# Side-chain swaps in an antibody Fv against ribonuclease Sa3

The target was guanyl-specific ribonuclease Sa3: MSSTPISSRATISATARSSDGLPTIREDQLPSEAQHTLNLIDAGGPFPFRRDGIVYHNNSGALPHHEDGWYHEYTVVTPGVSGRGPRRVVCGSDAACFWTADHYSTFRRIVR

The starting Fv was: VH: QITLKESGPTLVKPTQTLTLTCTVSGFSLTSSWVHWIRQPPGKALEWLGVIASRGGTIYNAAFMSRLTITKDNSKNQVVLTMNNMDPVDTATYYCARSDIPELYLDYWGQGTLVTVSS VL: DIQMTQSPSSLSASVGDRVTITCKASQDIGNELAWYQQKPGKAPKLLIYDASKRATGVPDRFSGSGYGTDFTFTISSLQPEDIATYFCQQIYVLPLTFGQGTKLEIK

Predicted complex (target, then binder):
Amino acid sequence: MSSTPISSRATISATARSSDGLPTIREDQLPSEAQHTLNLIDAGGPFPFRRDGIVYHNNSGALPHHEDGWYHEYTVVTPGVSGRGPRRVVCGSDAACFWTADHYSTFRRIVR
Amino acid sequence: QITLKESGPTLVKPTQTLTLTCTVSGFSLTSSWVHWIRQPPGKALEWLGVIASRGGTIYNAAFMSRLTITKDNSKNQVVLTMNNMDPVDTATYYCARSDIPELYLDYWGQGTLVTVSS
Amino acid sequence: DIQMTQSPSSLSASVGDRVTITCKASQDIGNELAWYQQKPGKAPKLLIYDASKRATGVPDRFSGSGYGTDFTFTISSLQPEDIATYFCQQIYVLPLTFGQGTKLEIK
């Protein structure tokens, strides 16, 4: 019987942390849609949604503290969803990027 | 003063390749996006695609197999290439600008009518 | 793709009349809608963005409203120079999609 090896890997992944105290995720572990969004960010667009690239204010403090305007948010398309959905990549001016699947409630730092 | 102007042939035979040039002035192609849009006679505008400031493109899925958008930042030119033209492609073709990150088109060219006919 | 349905297709009105044009999106787009004016033989001109905000230099008689799927464009007192085709565009997501246009004529 599976003692939840997948859960163990997810649990291990959930305990891995960067120097900013956030859990991490490798770029190659992201959904393909998130990897595509990272490629668009690296290329400077174009982005499919008008709100892609707007400032993320970090009012909750879930990301490392920086001045307003440091972070920008980008849609990660959710298959089967007609709008922007809950998935995002948020990148700072230092090129650090963060993954959220739950509309900014929790983040993982993307390791590239 | 921001301007865009389309130029190229006005008559194309079926199966030929259309090449249109959009010449821009008053802004840099490194800071804005340029879109191509067309309007068949008596029909709604159709978005064809966009080229972003760093040269990446998104195309309308209906046209992407035969559509290429390129640019030359130093010449202030954006080029539309559309292969295998058909009479249904007869339309007025426009280039238009959007400022980052907006998707509304704040400046348009006057358009050029392209007729596809034997 | 988001379909934009515009009505009416054409409209005839007198100088001084209030003119109303509607646009319906096939899905919720919030306030992310623009309106354009295109006079015969001329380039389209942006009038309204974000459903209700006038672009620079656009006269106060032009206004817009709406949220979600149903949008309205209004000319409060029609002027002779307002003869044009008017069309909406969703500005929410690529591909950009447009209403079919409303041709406005003076009686």

The site centred on the target loop from Gly44 to Asp52. Its Pro46 lay against heavy-chain Trp33, Ala52 and Ile58, while Pro48 and Phe49 met CDR-L3. Target Arg50 formed salt bridges with heavy-chain Glu102 and light-chain Glu32 and Asp50, and the light chain also reached the backbone of target Ser82 and Arg84.

All structures and binding effects described here were predicted rather than measured. Numbering runs sequentially along each chain, and residues given without a chain label are the target's.

## 1. Light-chain Y92L

This trial examined light-chain Y92L, and predicted binding was greatly diminished. The tyrosine had rested against Phe49 and hydrogen-bonded to the backbone of Arg84, while its main chain paired with that of Arg50. With leucine, the complex could not be placed reliably, so the cause was unclear. The starting Fv remained the working design.

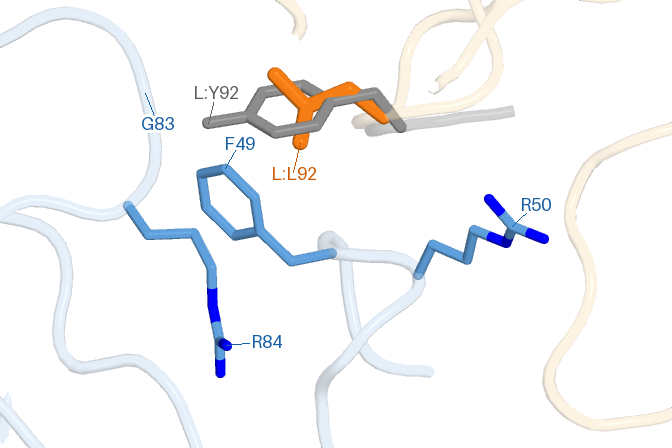
Light-chain Y92L near Phe49, Arg50 and Arg84, with the old side chain gray, the new one orange and target residues blue. The close-ups each come from a single predicted structure, whose polar contacts are dashed; the discussion ignores those that don't recur across predictions.

## 2. Heavy-chain P101Q

Heavy-chain P101Q produced much tighter predicted binding. Proline in this CDR-H3 position had only grazed Arg50. Glutamine lay against Phe47 and hydrogen-bonded to the backbone of Phe47 and Phe49, although heavy-chain Arg54 lost touch with Gly44. A side-chain amide can both donate and accept hydrogen bonds, which probably suited the loop's exposed peptide groups. The swap entered the working design.

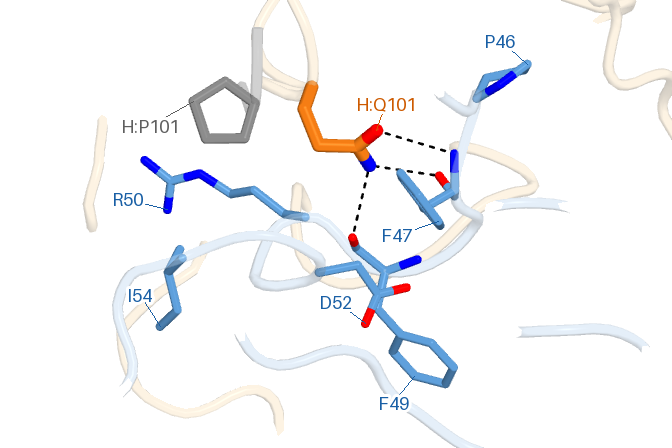
Heavy-chain P101Q beside target Phe47, Phe49 and Arg50.

## 3. Light-chain D50L

With light-chain D50L, the Fv was predicted to grip the target far worse. The CDR-L2 aspartate had formed a salt bridge with Arg50, and the leucine variant had no dependable binding mode. Replacing a carboxylate with hydrocarbon presumably left the arginine's charge less well compensated. Aspartate stayed.

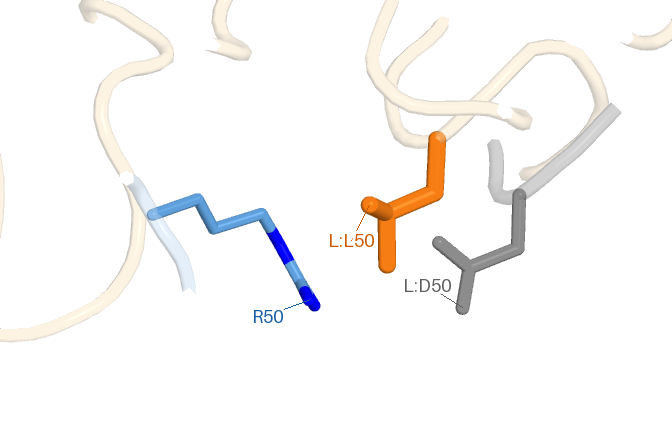
Light-chain D50L beside target Arg50.

## 4. Heavy-chain E102R

Binding was computed for heavy-chain E102R, which hurt it badly. The glutamate had paired with Arg50 from CDR-H3, and no trustworthy complex emerged after the charge was reversed. Losing the salt bridge may have been enough, with repulsion between the arginines a possible further cost. The swap was dropped.

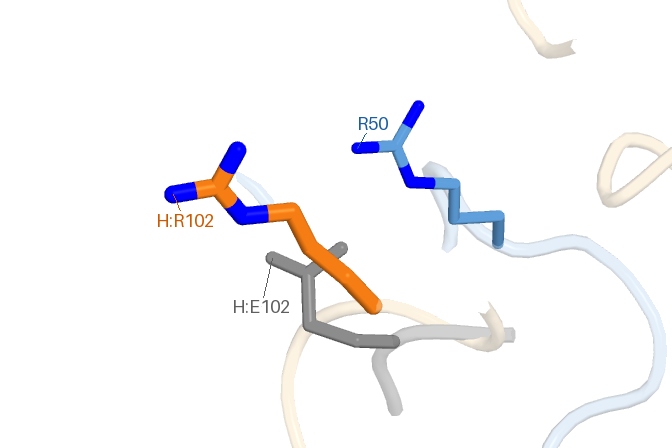
Heavy-chain E102R laid onto the earlier design's pose, beside target Arg50.

## 5. Light-chain D50Q

Light-chain D50Q was a large loss for predicted binding. Glutamine kept the position polar but could not reproduce the aspartate's salt bridge to Arg50, and the docking was again uncertain. Together with the leucine result, this suggested a need for negative charge, though both replacements were also bulkier. The working design was unchanged.

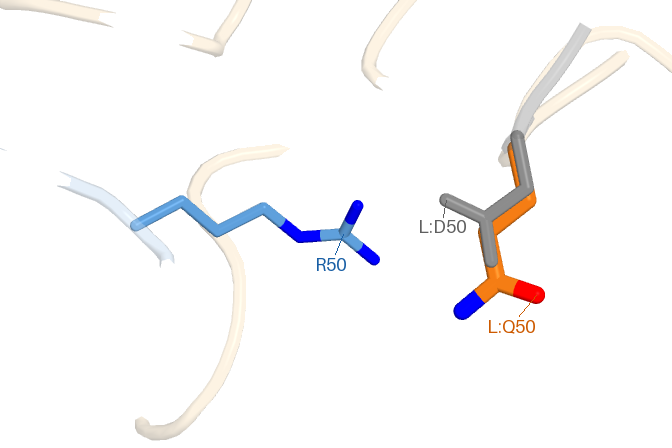
Light-chain D50Q superposed on the earlier design's pose, with target Arg50.

## 6. Heavy-chain A52L

The heavy-chain A52L swap severely hurt modelled binding. The alanine's methyl group, in CDR-H2, had sat against Pro46, whereas leucine gave no convincing arrangement of the partners. There was probably too little room beside the proline ring for a larger side chain. Alanine was retained.

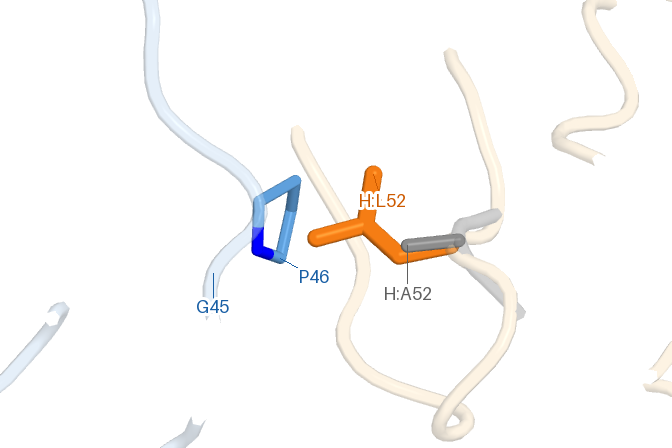
Heavy-chain A52L laid onto the earlier design's pose, beside target Gly45 and Pro46.

## 7. Heavy-chain Q101E

Heavy-chain Q101E was examined next, and it diminished predicted binding. The glutamine's hydrogen bonds to the Phe47 and Phe49 backbone disappeared, along with its packing on Phe47, and glutamate merely brushed Arg50. Glutamate has nearly the same shape, but its charged side chain cannot donate a hydrogen bond, which pointed to a role for the amide NH2. Glutamine stayed.

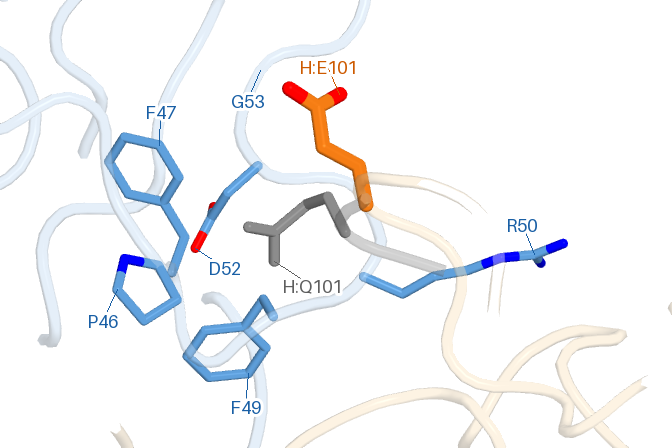
Heavy-chain Q101E among target Phe47, Phe49, Arg50 and Asp52.

## 8. Heavy-chain E102N

What heavy-chain E102N produced was far weaker predicted binding. Neutral asparagine replaced a salt-bridge partner of Arg50, and the complex could not be modelled with confidence. Since removal and reversal of the charge were both so costly, the glutamate's own charge and reach seemed to matter. It was kept.

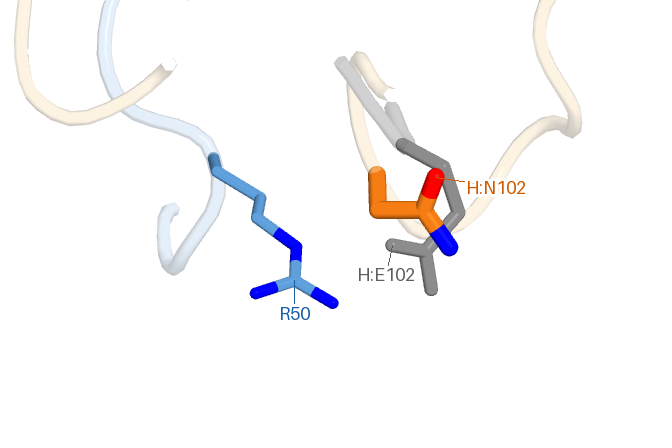
Heavy-chain E102N superposed on the earlier design's pose, with target Arg50.

## 9. Light-chain Y92D

With light-chain Y92D, the Fv's expected grip was much poorer. In the working design the tyrosine touched Gly83 as well as Phe49, and still bonded to the Arg50 and Arg84 backbone. Aspartate yielded no reliable structure, perhaps because a short, charged group was ill suited to lying beside Phe49. The swap was discarded.

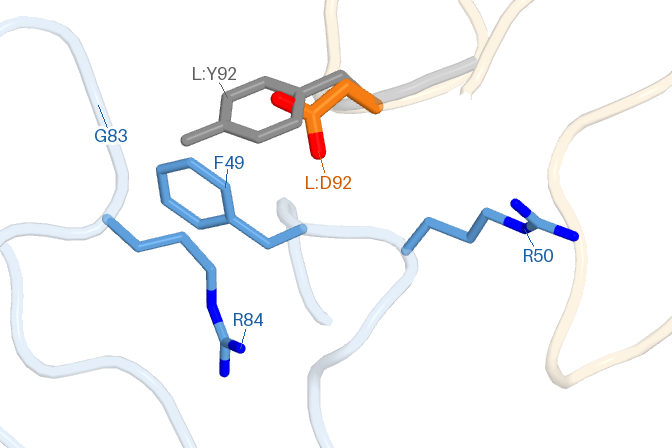
Light-chain Y92D laid onto the earlier design's pose, near target Phe49, Gly83 and Arg84.

## 10. Heavy-chain Q101N

Binding was modelled for heavy-chain Q101N, which hurt it. Asparagine lost the glutamine's hydrogen bonds to the loop backbone and only skimmed Phe47, Arg50 and Asp52. One methylene shorter, its amide apparently could not reach. Elsewhere, heavy-chain Val50, Arg54 and Ile58 picked up contacts with Pro46, Ala43 and Phe47 respectively, while light-chain Glu32 left Arg51. The working design kept glutamine.

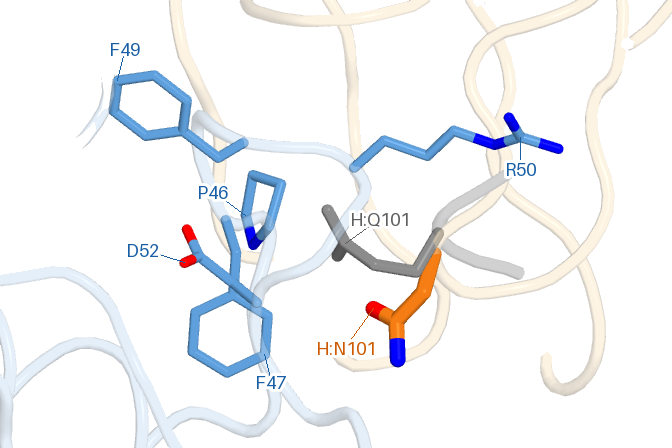
Heavy-chain Q101N near target Phe47, Arg50 and Asp52.

## 11. Heavy-chain Q101M

Heavy-chain Q101M was a major loss for computed binding. Methionine settled against Phe47 and Gly53 but made none of the glutamine's hydrogen bonds, and light-chain Ile91 lost contact with Arg50. Length and packing appeared to be no substitute for the amide, and the swap was rejected.

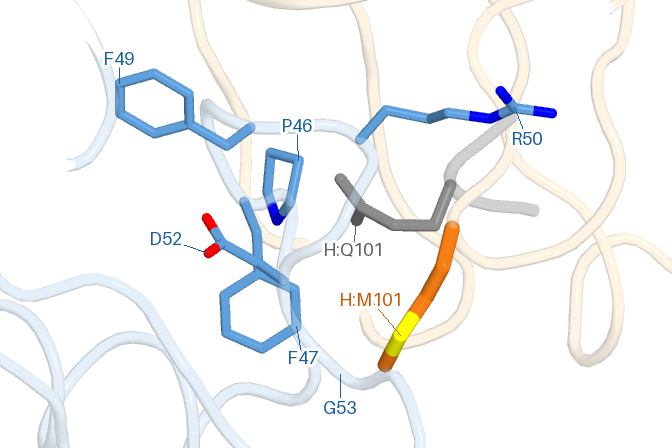
Heavy-chain Q101M near target Phe47, Phe49 and Gly53.

## 12. Light-chain Y92M

The light-chain Y92M swap was roughly neutral for predicted binding. Methionine preserved the main-chain hydrogen bond with Arg50 while giving up the tyrosine's contacts with Phe49, Gly83 and Arg84. The ring and hydroxyl therefore looked dispensable. Methionine's flexibility may have accommodated the backbone pairing, but the contacts did not explain why leucine had fared so differently in the starting Fv. Tyrosine remained.

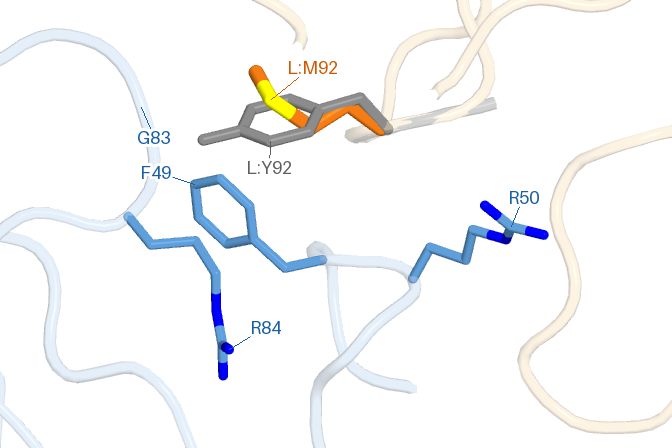
Light-chain Y92M with target Phe49, Arg50, Gly83 and Arg84.

## 13. Heavy-chain A52I

Here heavy-chain A52I was examined, and predicted binding fell sharply. Where alanine had fitted against Pro46, the β-branched isoleucine left no credible complex. This echoed leucine and strengthened the inference that space was tight. Alanine stayed.

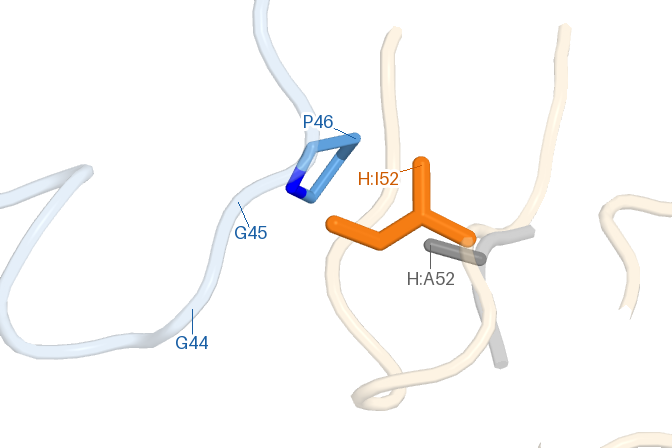
Heavy-chain A52I superposed on the earlier design's pose, beside target Gly44, Gly45 and Pro46.

## 14. Light-chain V93Y

Light-chain V93Y produced weaker modelled binding. The CDR-L3 valine had touched both Pro48 and Phe49, whereas tyrosine met only Phe49. The compact side chain probably fitted this stretch of loop better than a long aromatic one, and the swap was not kept.

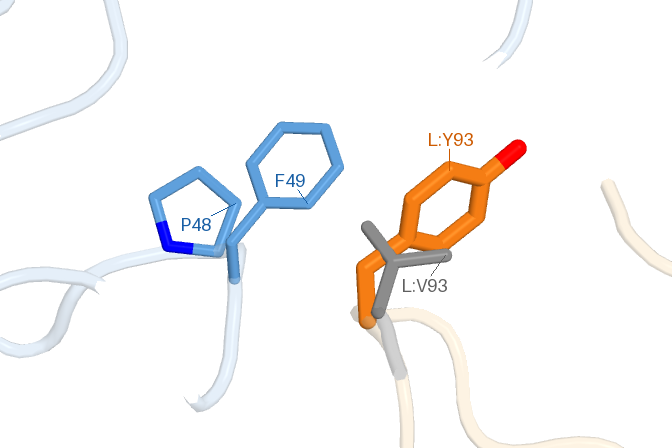
Light-chain V93Y beside target Pro48 and Phe49.

## 15. Heavy-chain L103Y

With heavy-chain L103Y, the Fv was predicted to grip the target better. Tyrosine maintained the leucine's packing against Arg50 and added a hydrogen bond to the Phe47 backbone. Light-chain Glu32 also gained a salt bridge to Arg51, while light-chain Val93 lost contact with Pro48. The benefit plausibly came from a ring that could lie along the arginine while presenting a hydroxyl to the loop. The swap was carried forward.

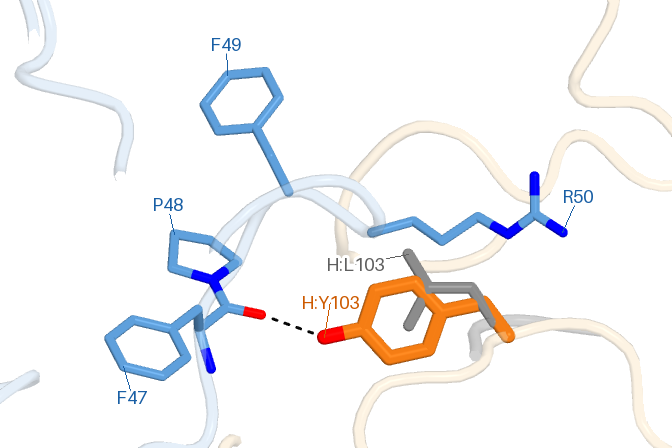
Heavy-chain L103Y beside target Phe47 and Arg50.

## 16. Heavy-chain I58A

Binding was computed for heavy-chain I58A, which helped it. Alanine touched Pro46 as isoleucine had, but now heavy-chain Val50 did too, and heavy-chain Arg54 lay against Gly44 and hydrogen-bonded to the Asp42 backbone. Light-chain Tyr92 lost its bond to Arg84. Trimming the side chain may have let CDR-H2 seat more closely. The swap joined the working design.

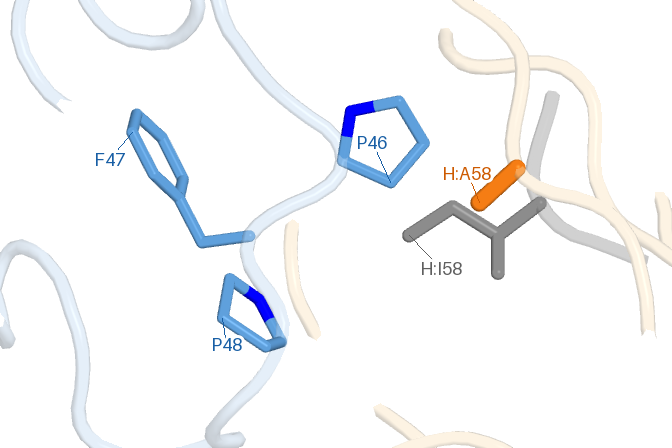
Heavy-chain I58A near target Pro46, Phe47 and Pro48.

## 17. Heavy-chain T57V

Heavy-chain T57V was predicted to be about binding-neutral. Threonine and the similarly shaped valine each made only glancing contact with Pro46, so the hydroxyl probably contributed little at this edge of the interface. Threonine stayed.

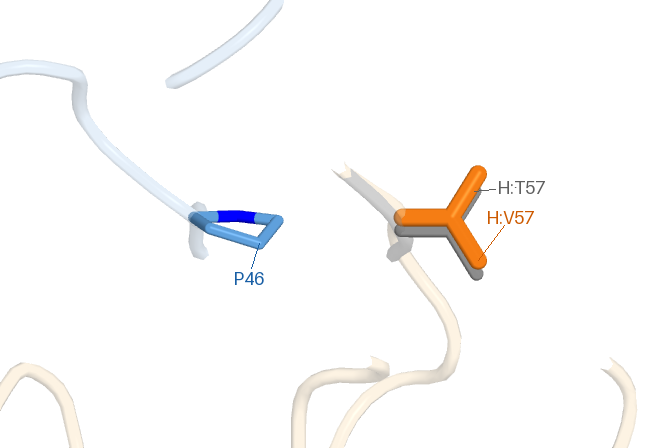
Heavy-chain T57V near target Pro46.

## 18. Light-chain I91D

The light-chain I91D swap greatly hurt predicted binding. Aspartate kept the isoleucine's contact with Arg50 and added a salt bridge to it. However, light-chain Glu32 traded its own bridge for simple packing, and light-chain Leu94 no longer packed against Pro48. The new acid seemed to displace an existing partner, probably at the cost of burying more charge in an already acidic pocket. Isoleucine was retained.

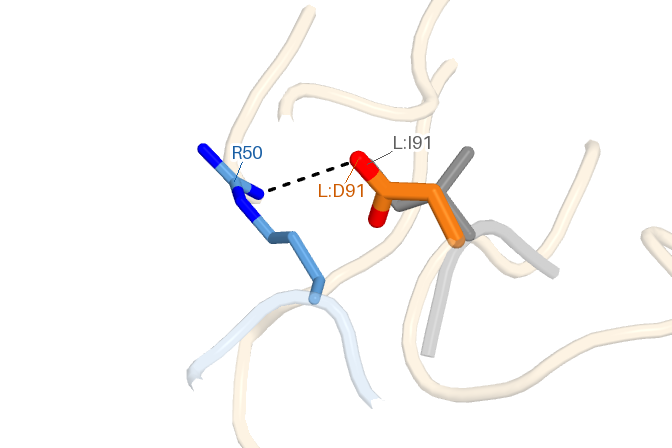
Light-chain I91D beside target Arg50.

## The final design and what the target wants

The best design overall carried heavy-chain I58A, P101Q and L103Y, and was predicted to bind far better than the start, with a confidently modelled interface.

Its sequence was: VH: QITLKESGPTLVKPTQTLTLTCTVSGFSLTSSWVHWIRQPPGKALEWLGVIASRGGTAYNAAFMSRLTITKDNSKNQVVLTMNNMDPVDTATYYCARSDIQEYYLDYWGQGTLVTVSS VL: DIQMTQSPSSLSASVGDRVTITCKASQDIGNELAWYQQKPGKAPKLLIYDASKRATGVPDRFSGSGYGTDFTFTISSLQPEDIATYFCQQIYVLPLTFGQGTKLEIK

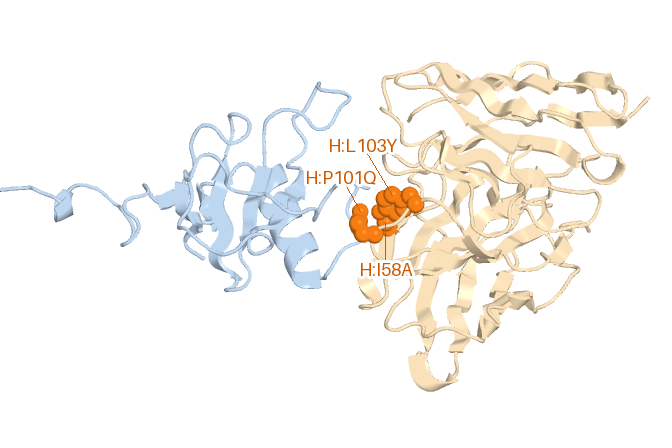
The whole final complex, with the target pale blue, the Fv pale orange and the side chains from heavy-chain I58A, P101Q and L103Y as orange spheres.

The predictions favored an acidic pocket around Arg50, formed by heavy-chain Glu102 and light-chain Asp50 and Glu32, and lined by nonpolar light-chain Ile91. Along the Phe47 to Phe49 backbone, they favored hydrogen-bond donors with enough reach, namely glutamine at heavy-chain 101 and tyrosine at heavy-chain 103. Around Pro46, alanines at heavy-chain 52 and 58 did best, alongside heavy-chain Trp33. CDR-L3 supplied main-chain hydrogen bonds from light-chain 92 and 94, with tyrosine or methionine acceptable at the former and a compact valine between them.

The predictions argued against removing the acid at heavy-chain 102 or light-chain 50, adding one at light-chain 91, or putting leucine or aspartate at light-chain 92. They also disfavored extra bulk at heavy-chain 52 or light-chain 93, and shortening or replacing the amide side chain at heavy-chain 101.